The binder covers a largely helical surface of its target, an HTH arsR-type domain-containing protein. Residues near the target's N-terminus combine with a long C-terminal helical stretch to form a band of nonpolar side chains interspersed with arginines and glutamates. Against it lies a 71-residue minibinder made of two helices and a connecting loop.

Target sequence: MVVDQLRETELDRLFQALADSTRRDIVRRVTVSGYSVSGLADLYAMSFAAVQKHVAVLERATLVSKEKRGREQIVRGNHEGLEKARRLLDEYEAIWQERVGRIADILAEG

Starting binder sequence: SEEIRRLHARWQELLEEYREAASLFGLFFDGLSAGRDDVDLEKVVKAFLRVVSEGGETLKKAFKAIEREYS

Predicted starting complex, target first:
Amino acid sequence: MVVDQLRETELDRLFQALADSTRRDIVRRVTVSGYSVSGLADLYAMSFAAVQKHVAVLERATLVSKEKRGREQIVRGNHEGLEKARRLLDEYEAIWQERVGRIADILAEG
Amino acid sequence: SEEIRRLHARWQELLEEYREAASLFGLFFDGLSAGRDDVDLEKVVKAFLRVVSEGGETLKKAFKAIEREYS
């Protein structure tokens, strides 16, 4: 129960982070090579603050990491986080299959 | 009951949609390091959001119906 709620919360965070097309493009780009926040702002013609908001959502979902290099913040894809996201999807599918099986067993008994 | 059977059938449909979306999501991961945008992730993410939300509610309805009818 609690573990299932935690996984559902993590799944919601993941999907909410990827619901925005700009955030999806950011993940694709920074996974190939790191970008500074200012570099992303120039690339998308967005304010620094707007890019920071997008990066914060992605970072909370563990899809990117941000590190300070001098006065700049470099955004990179989080390979460990992306792998965890793939495992989360597999785990959620298994929970669904188990729950379907339980309902099917109940229907067969009736 | 027909209610439980209908909810079960709906949930099986949602599971199939989930599997299709998960397959496409895997293709997105495979393309990330190459910088390719071969997968329509907007469609995939929308499908996941709908499936997770509706699947949760459908499951709750199914178990509530079972509790009313079989307890």

All structures and binding outcomes here are computed, not measured. Each variant is compared with its parent, the best design up to that point. Swaps are always in the binder, and residues belong to the binder unless marked as the target's.

## Variant 1: L14R and G26S

With L14R and G26S, predicted affinity falls. In the parent, L14 on helix 1 rests against target W96, while G26 only grazes target R86. The variant cannot be placed reliably on the target. Putting a charge in place of a nonpolar contact may be the cost, but neither swap is tested alone. The starting design remains the parent.

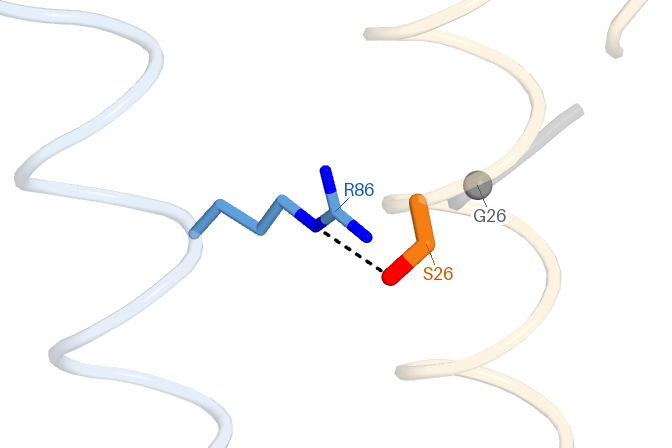
G26S near target R86, with the old side chain in gray, the new one in orange and target residues in blue. In every panel, a dashed line is a polar contact in that particular model; the discussion ignores those that don't recur across predictions.

## Variant 2: F29R and L49F

The pair F29R and L49F scores about level with the parent. R29 keeps the phenylalanine's contacts with target L82 and R86 and adds a salt bridge to target E83, but its charge sits close to target R86, so attraction and repulsion may cancel. D30 also loses its salt bridge to that arginine. On helix 2, F49 meets target F15 as leucine does. Neither swap is kept.

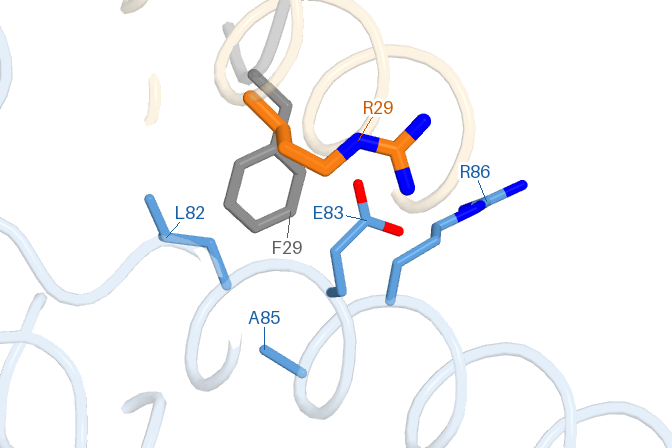
F29R among target L82, E83, A85 and R86.

## Variant 3: Y18D and E42K

Together, Y18D and E42K are predicted to be damaging, and both are dropped. The parent's Y18 lies against target L89, Y92 and E93 and hydrogen-bonds to the backbone of that leucine. E42 forms a salt bridge with target R24. No dependable structure emerges for the variant, but either swap could be at fault: aspartate lacks the ring's reach, and lysine would face a like charge.

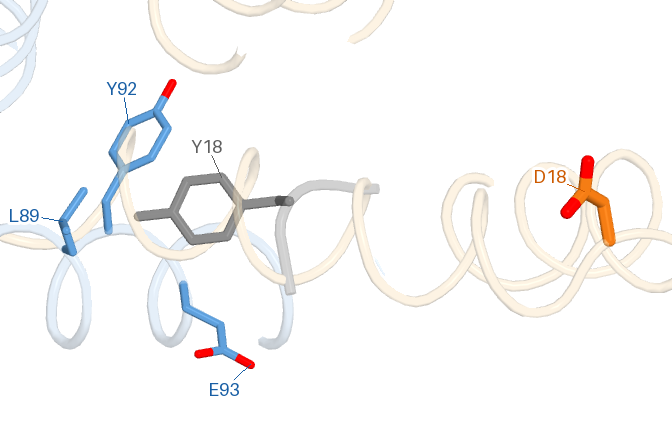
Y18D with target L89, Y92 and E93, the variant overlaid on the parent's pose.

## Variant 4: V51T

V51T scores below the parent and is set aside. V51, on helix 2, touches target W96. Threonine has nearly the same shape but trades a methyl for a hydroxyl, which may suit the aromatic neighbor less well in this parent. The variant's binding arrangement is uncertain, so that reading is tentative.

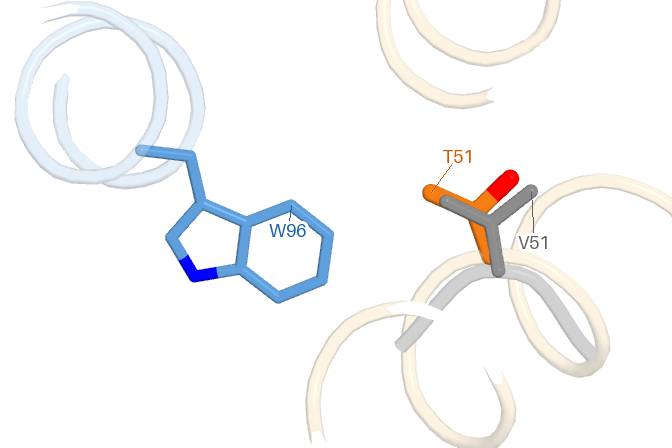
V51T beside target W96.

## Variant 5: V45I

V45I leaves predicted affinity essentially unchanged. Valine contacts target L18 and A19; isoleucine retains only the leucine, while elsewhere Y18 reaches target W96. The extra carbon seems to bring no net benefit, and the parent stands.

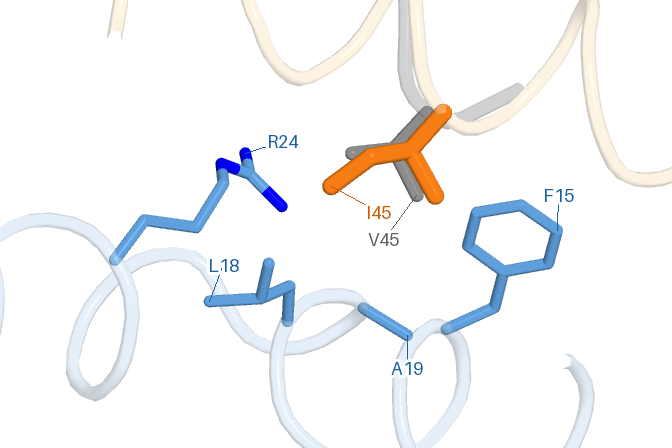
V45I with target F15, L18, A19 and R24.

## Variant 6: H8W and D37W

Introducing H8W and D37W lowers predicted affinity. In the parent, H8 nestles against target I103, A104 and L107, and D37 in the loop pairs with the charge of target R28. Tryptophan might crowd the first site and cannot form a salt bridge at the second. Without a trustworthy model of the complex these remain guesses, and both swaps are discarded.

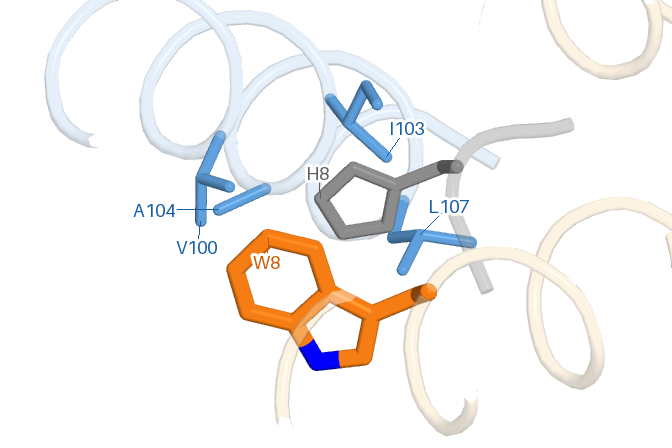
H8W with target V100, I103, A104 and L107.

## Variant 7: Q12T and F29V

With Q12T and F29V, both on helix 1, predicted affinity rises. Position 12 only brushes target V100 before and after, and V29 meets target L82 and R86 just as phenylalanine does. D30 now lies near the like charge of target E83, hardly a benefit. The contacts do not explain the gain. This variant becomes the parent.

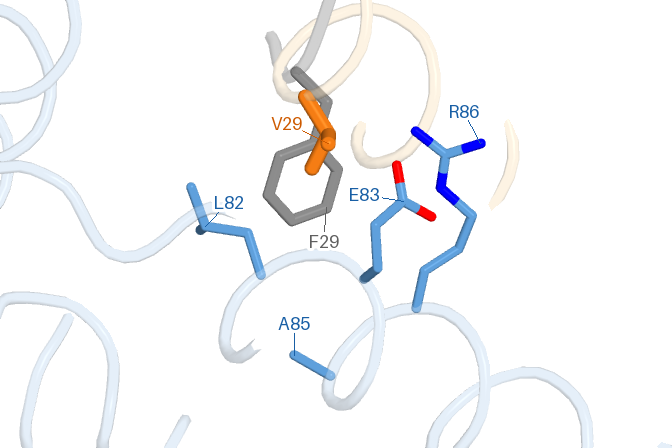
F29V among target L82, E83, A85 and R86.

## Variant 8: H8L and L41I

H8L and L41I are predicted to be tolerated, with no clear gain. L8 keeps target I103 and A104 and exchanges target L107 for target V100. On helix 2, I41 gives up leucine's contact with target R24 and merely skims target R28. A gain at one site could mask a loss at the other. The parent is unchanged.

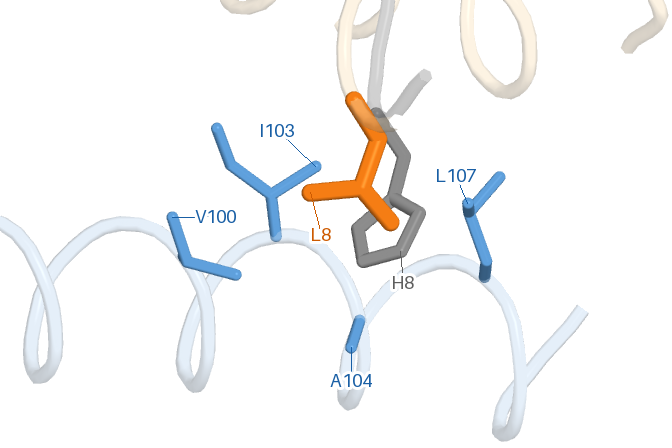
H8L with target V100, I103, A104 and L107.

## Variant 9: L49F

On its own, L49F scores about the same as the parent and is not retained. The ring stays against target F15 and extends to target Q16. Nearby, F48 shifts from target L89 to target L11, and farther off D37 loses its salt bridge to target R28. Added bulk appears to redistribute contacts without improving them overall.

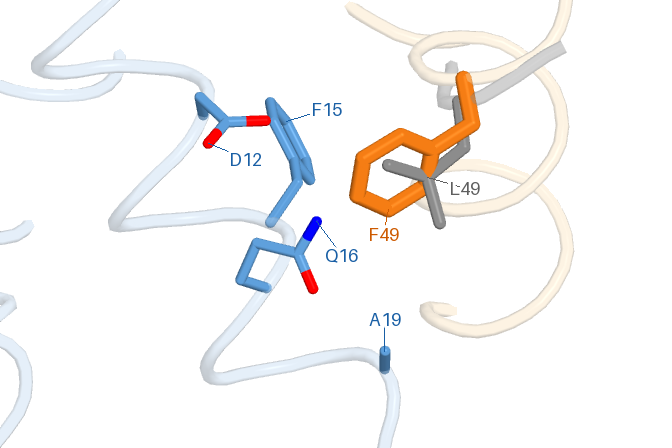
L49F with target D12, F15, Q16 and A19.

## Variant 10: F28W, L49K and V51T

The combination of F28W, L49K and V51T is predicted to be advantageous. Where F28 hardly reaches target V27, the larger W28 sits against target L18 and V27. K49 preserves the contact with target F15, plausibly through its aliphatic stem, while T51 loses its hold on target W96.

Better filling at position 28 is an attractive explanation, though the swap is not isolated. V51T, unfavorable alone in an earlier parent, may be offset by its companions or matter less here. All three swaps pass into the new parent.

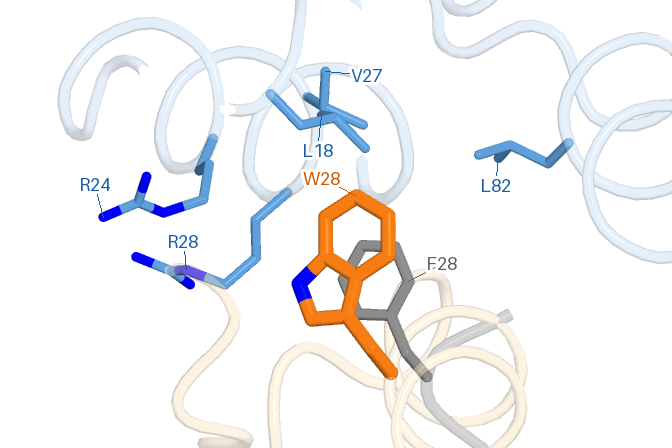
F28W with target L18, R24, V27, R28 and L82.

## Variant 11: Y18N and F48R

Pairing Y18N with F48R gives a variant that scores below the parent. N18 loses the tyrosine's backbone hydrogen bond and scarcely reaches target L89 and E93. R48 keeps target F15, leaves target L89 for target L11, and forms a salt bridge with target D12. That charge pair apparently cannot repay the packing lost around target L89. Neither swap goes forward.

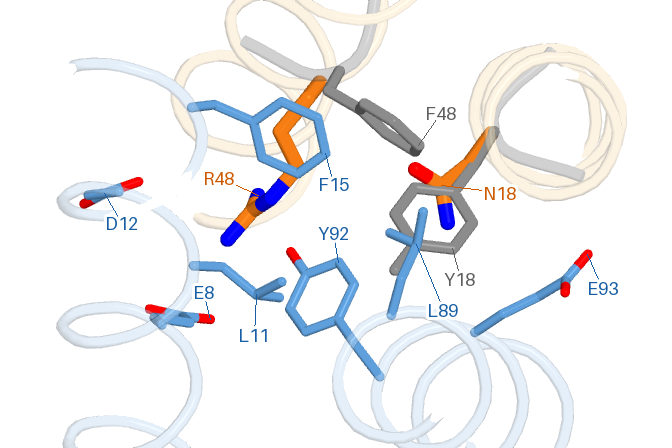
F48R and Y18N with target E8, L11, D12, F15, L89, Y92 and E93.

## Variant 12: H8F, W28T and E42D

With H8F, W28T and E42D, predicted affinity falls sharply, so the parent stays. F8 touches the same target residues as histidine, and D42 stays on target R24 and gains a salt bridge to it. T28, however, has no lasting contact where tryptophan spans target L18 and V27. Emptying this nonpolar site is the likeliest cause, although the other swaps may contribute.

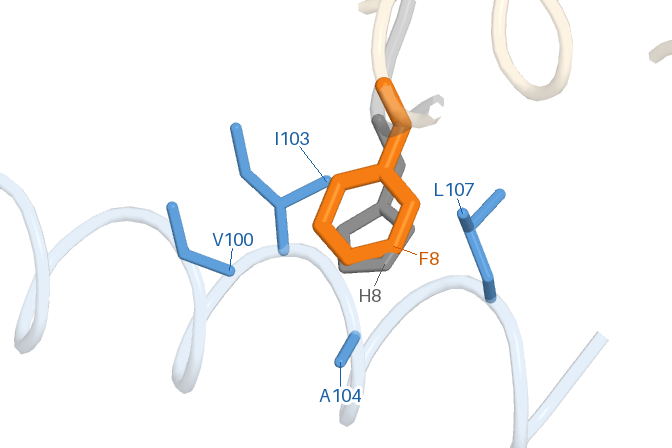
H8F with target V100, I103, A104 and L107.

## Variant 13: R19Y, E42Q and I66M

As a set, R19Y, E42Q and I66M are predicted to be damaging. Y19 retains the hydrogen bond to target Q97 but forfeits arginine's salt bridge to target E93, and Q42 draws back from target R24. M66 adds target I103 to the existing contact with target I106. Removing complementary charges may outweigh the extra packing. The set is rejected.

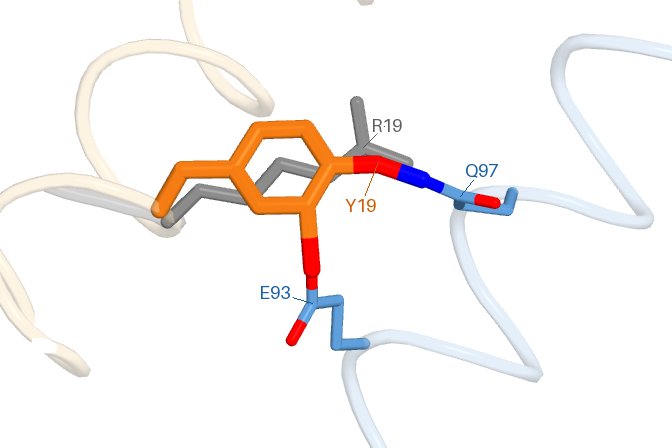
R19Y beside target E93 and Q97.

## Variant 14: F25D and V52L

The variant carrying F25D and V52L scores far below the parent and is dropped. The parent's F25 lies against target A85 and L89, and V52 against target Y92. The new complex is too uncertain to read contacts from. Burying a carboxylate against nonpolar residues is generally costly, which makes F25D the stronger suspect, but crowding by L52 cannot be excluded.

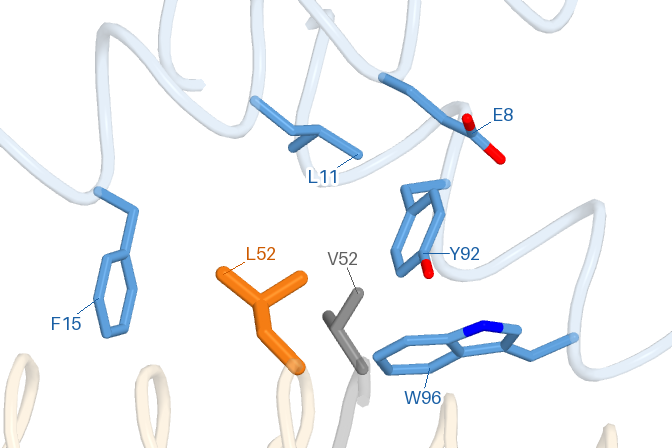
V52L with target E8, L11, F15, Y92 and W96.

## Variant 15: F48V and K49M

After F48V and K49M, predicted affinity holds steady. V48 still reaches target F15 and L89, suggesting that this site does not require a ring. M49 keeps lysine's contact with target F15 and adds target Q16. Neither swap is adopted.

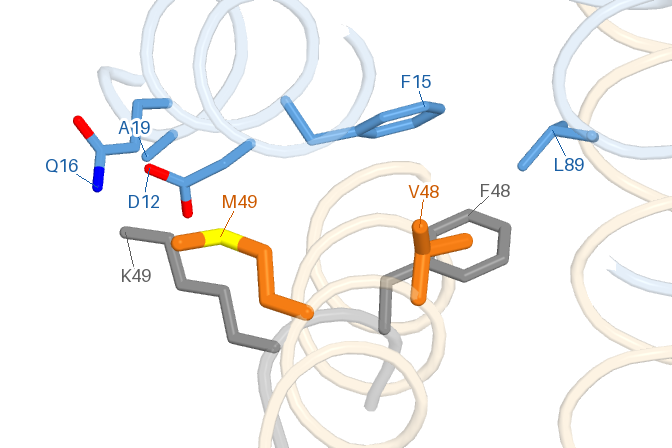
K49M and F48V with target D12, F15, Q16, A19 and L89.

## Variant 16: W11A

W11A scores far above the parent. The tryptophan on helix 1 contacts target W96, R99, V100 and I103, whereas alanine makes only a backbone hydrogen bond with target W96. Helix 2, however, gains ground: F63 now meets target R99 and R102, and I66 meets target I103.

The bulky indole may hold helix 2 away from the target, so that removing it permits a closer fit. A residue rich in contacts can still be a liability. A11 joins the parent.

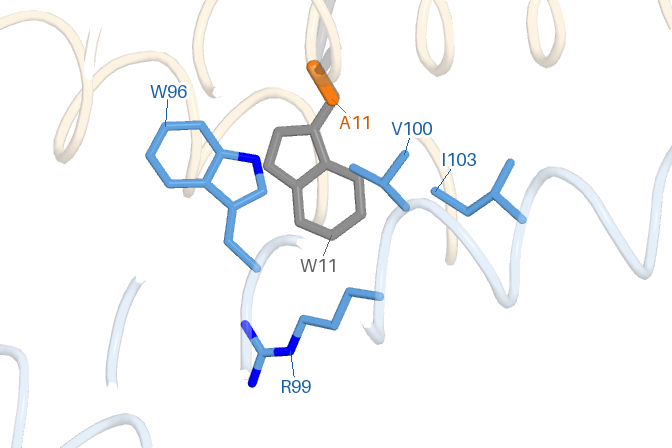
W11A with target W96, R99, V100 and I103.

## Variant 17: G56K

G56K is predicted to be tolerated, with little change either way. Glycine on helix 2 has no consistent partner, while lysine forms a salt bridge with target E8. The cost of desolvating and ordering a flexible side chain may cancel the attraction. The parent keeps G56.

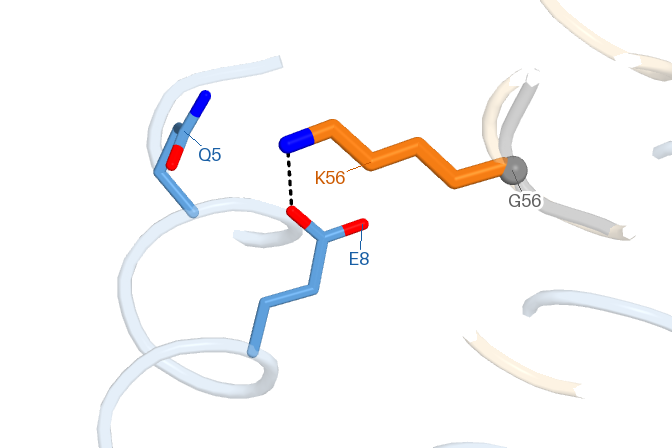
G56K near target Q5 and E8.

## Variant 18: H8L and F48L

Combining H8L with F48L raises predicted affinity, and both are kept. L8 sits against target V100, I103 and A104, releasing target L107. L48 preserves the contacts with target F15 and L89. Meanwhile A22 gains target L89, and F25 gains target L14 and L18, suggesting a snugger fit. Since H8L also appears in a neutral pair in an earlier parent, neither swap can take sole credit.

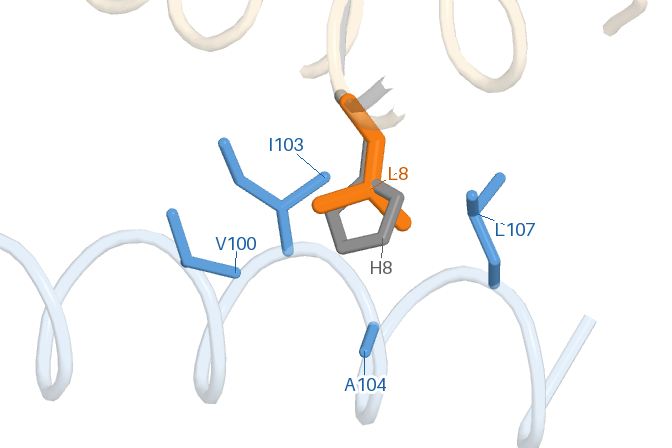
H8L with target V100, I103, A104 and L107.

## What the target wants

Variant 18 is the best design overall. It carries H8L, W11A, Q12T, F28W, F29V, F48L, L49K and V51T, scores far above the start, and has a confidently modelled interface.

Final binder sequence: SEEIRRLLARATELLEEYREAASLFGLWVDGLSAGRDDVDLEKVVKALKRTVSEGGETLKKAFKAIEREYS

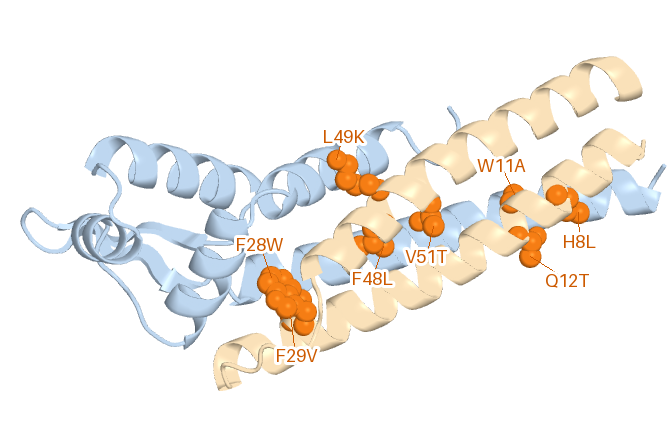
The whole final complex, with the target in pale blue, the binder in pale orange and side chains that differ from the start as orange spheres.

The predictions favor nonpolar side chains sized to let both binder helices approach the target. The clearest case is alanine in place of tryptophan at position 11, facing target W96. Around it, L8, L14, L15, L59, F63 and I66 cover the target's C-terminal stretch. Farther along, the favored design has Y18 and F25 against target L89, and a large aromatic at position 28 against target V27 and L82, although the evidence for these comes from combined swaps. Position 48 accepts aliphatic side chains between target F15 and L89, and position 49 is permissive.

Among charged residues, the predictions favor keeping R19 opposite target E93, and acidic side chains at positions 37 and 42 near target R28 and R24. New salt bridges bring no evident gain. The predictions argue against bulk at position 11, short polar or charged residues at positions 18, 25 and 28, and trading nonpolar packing for a charge pair.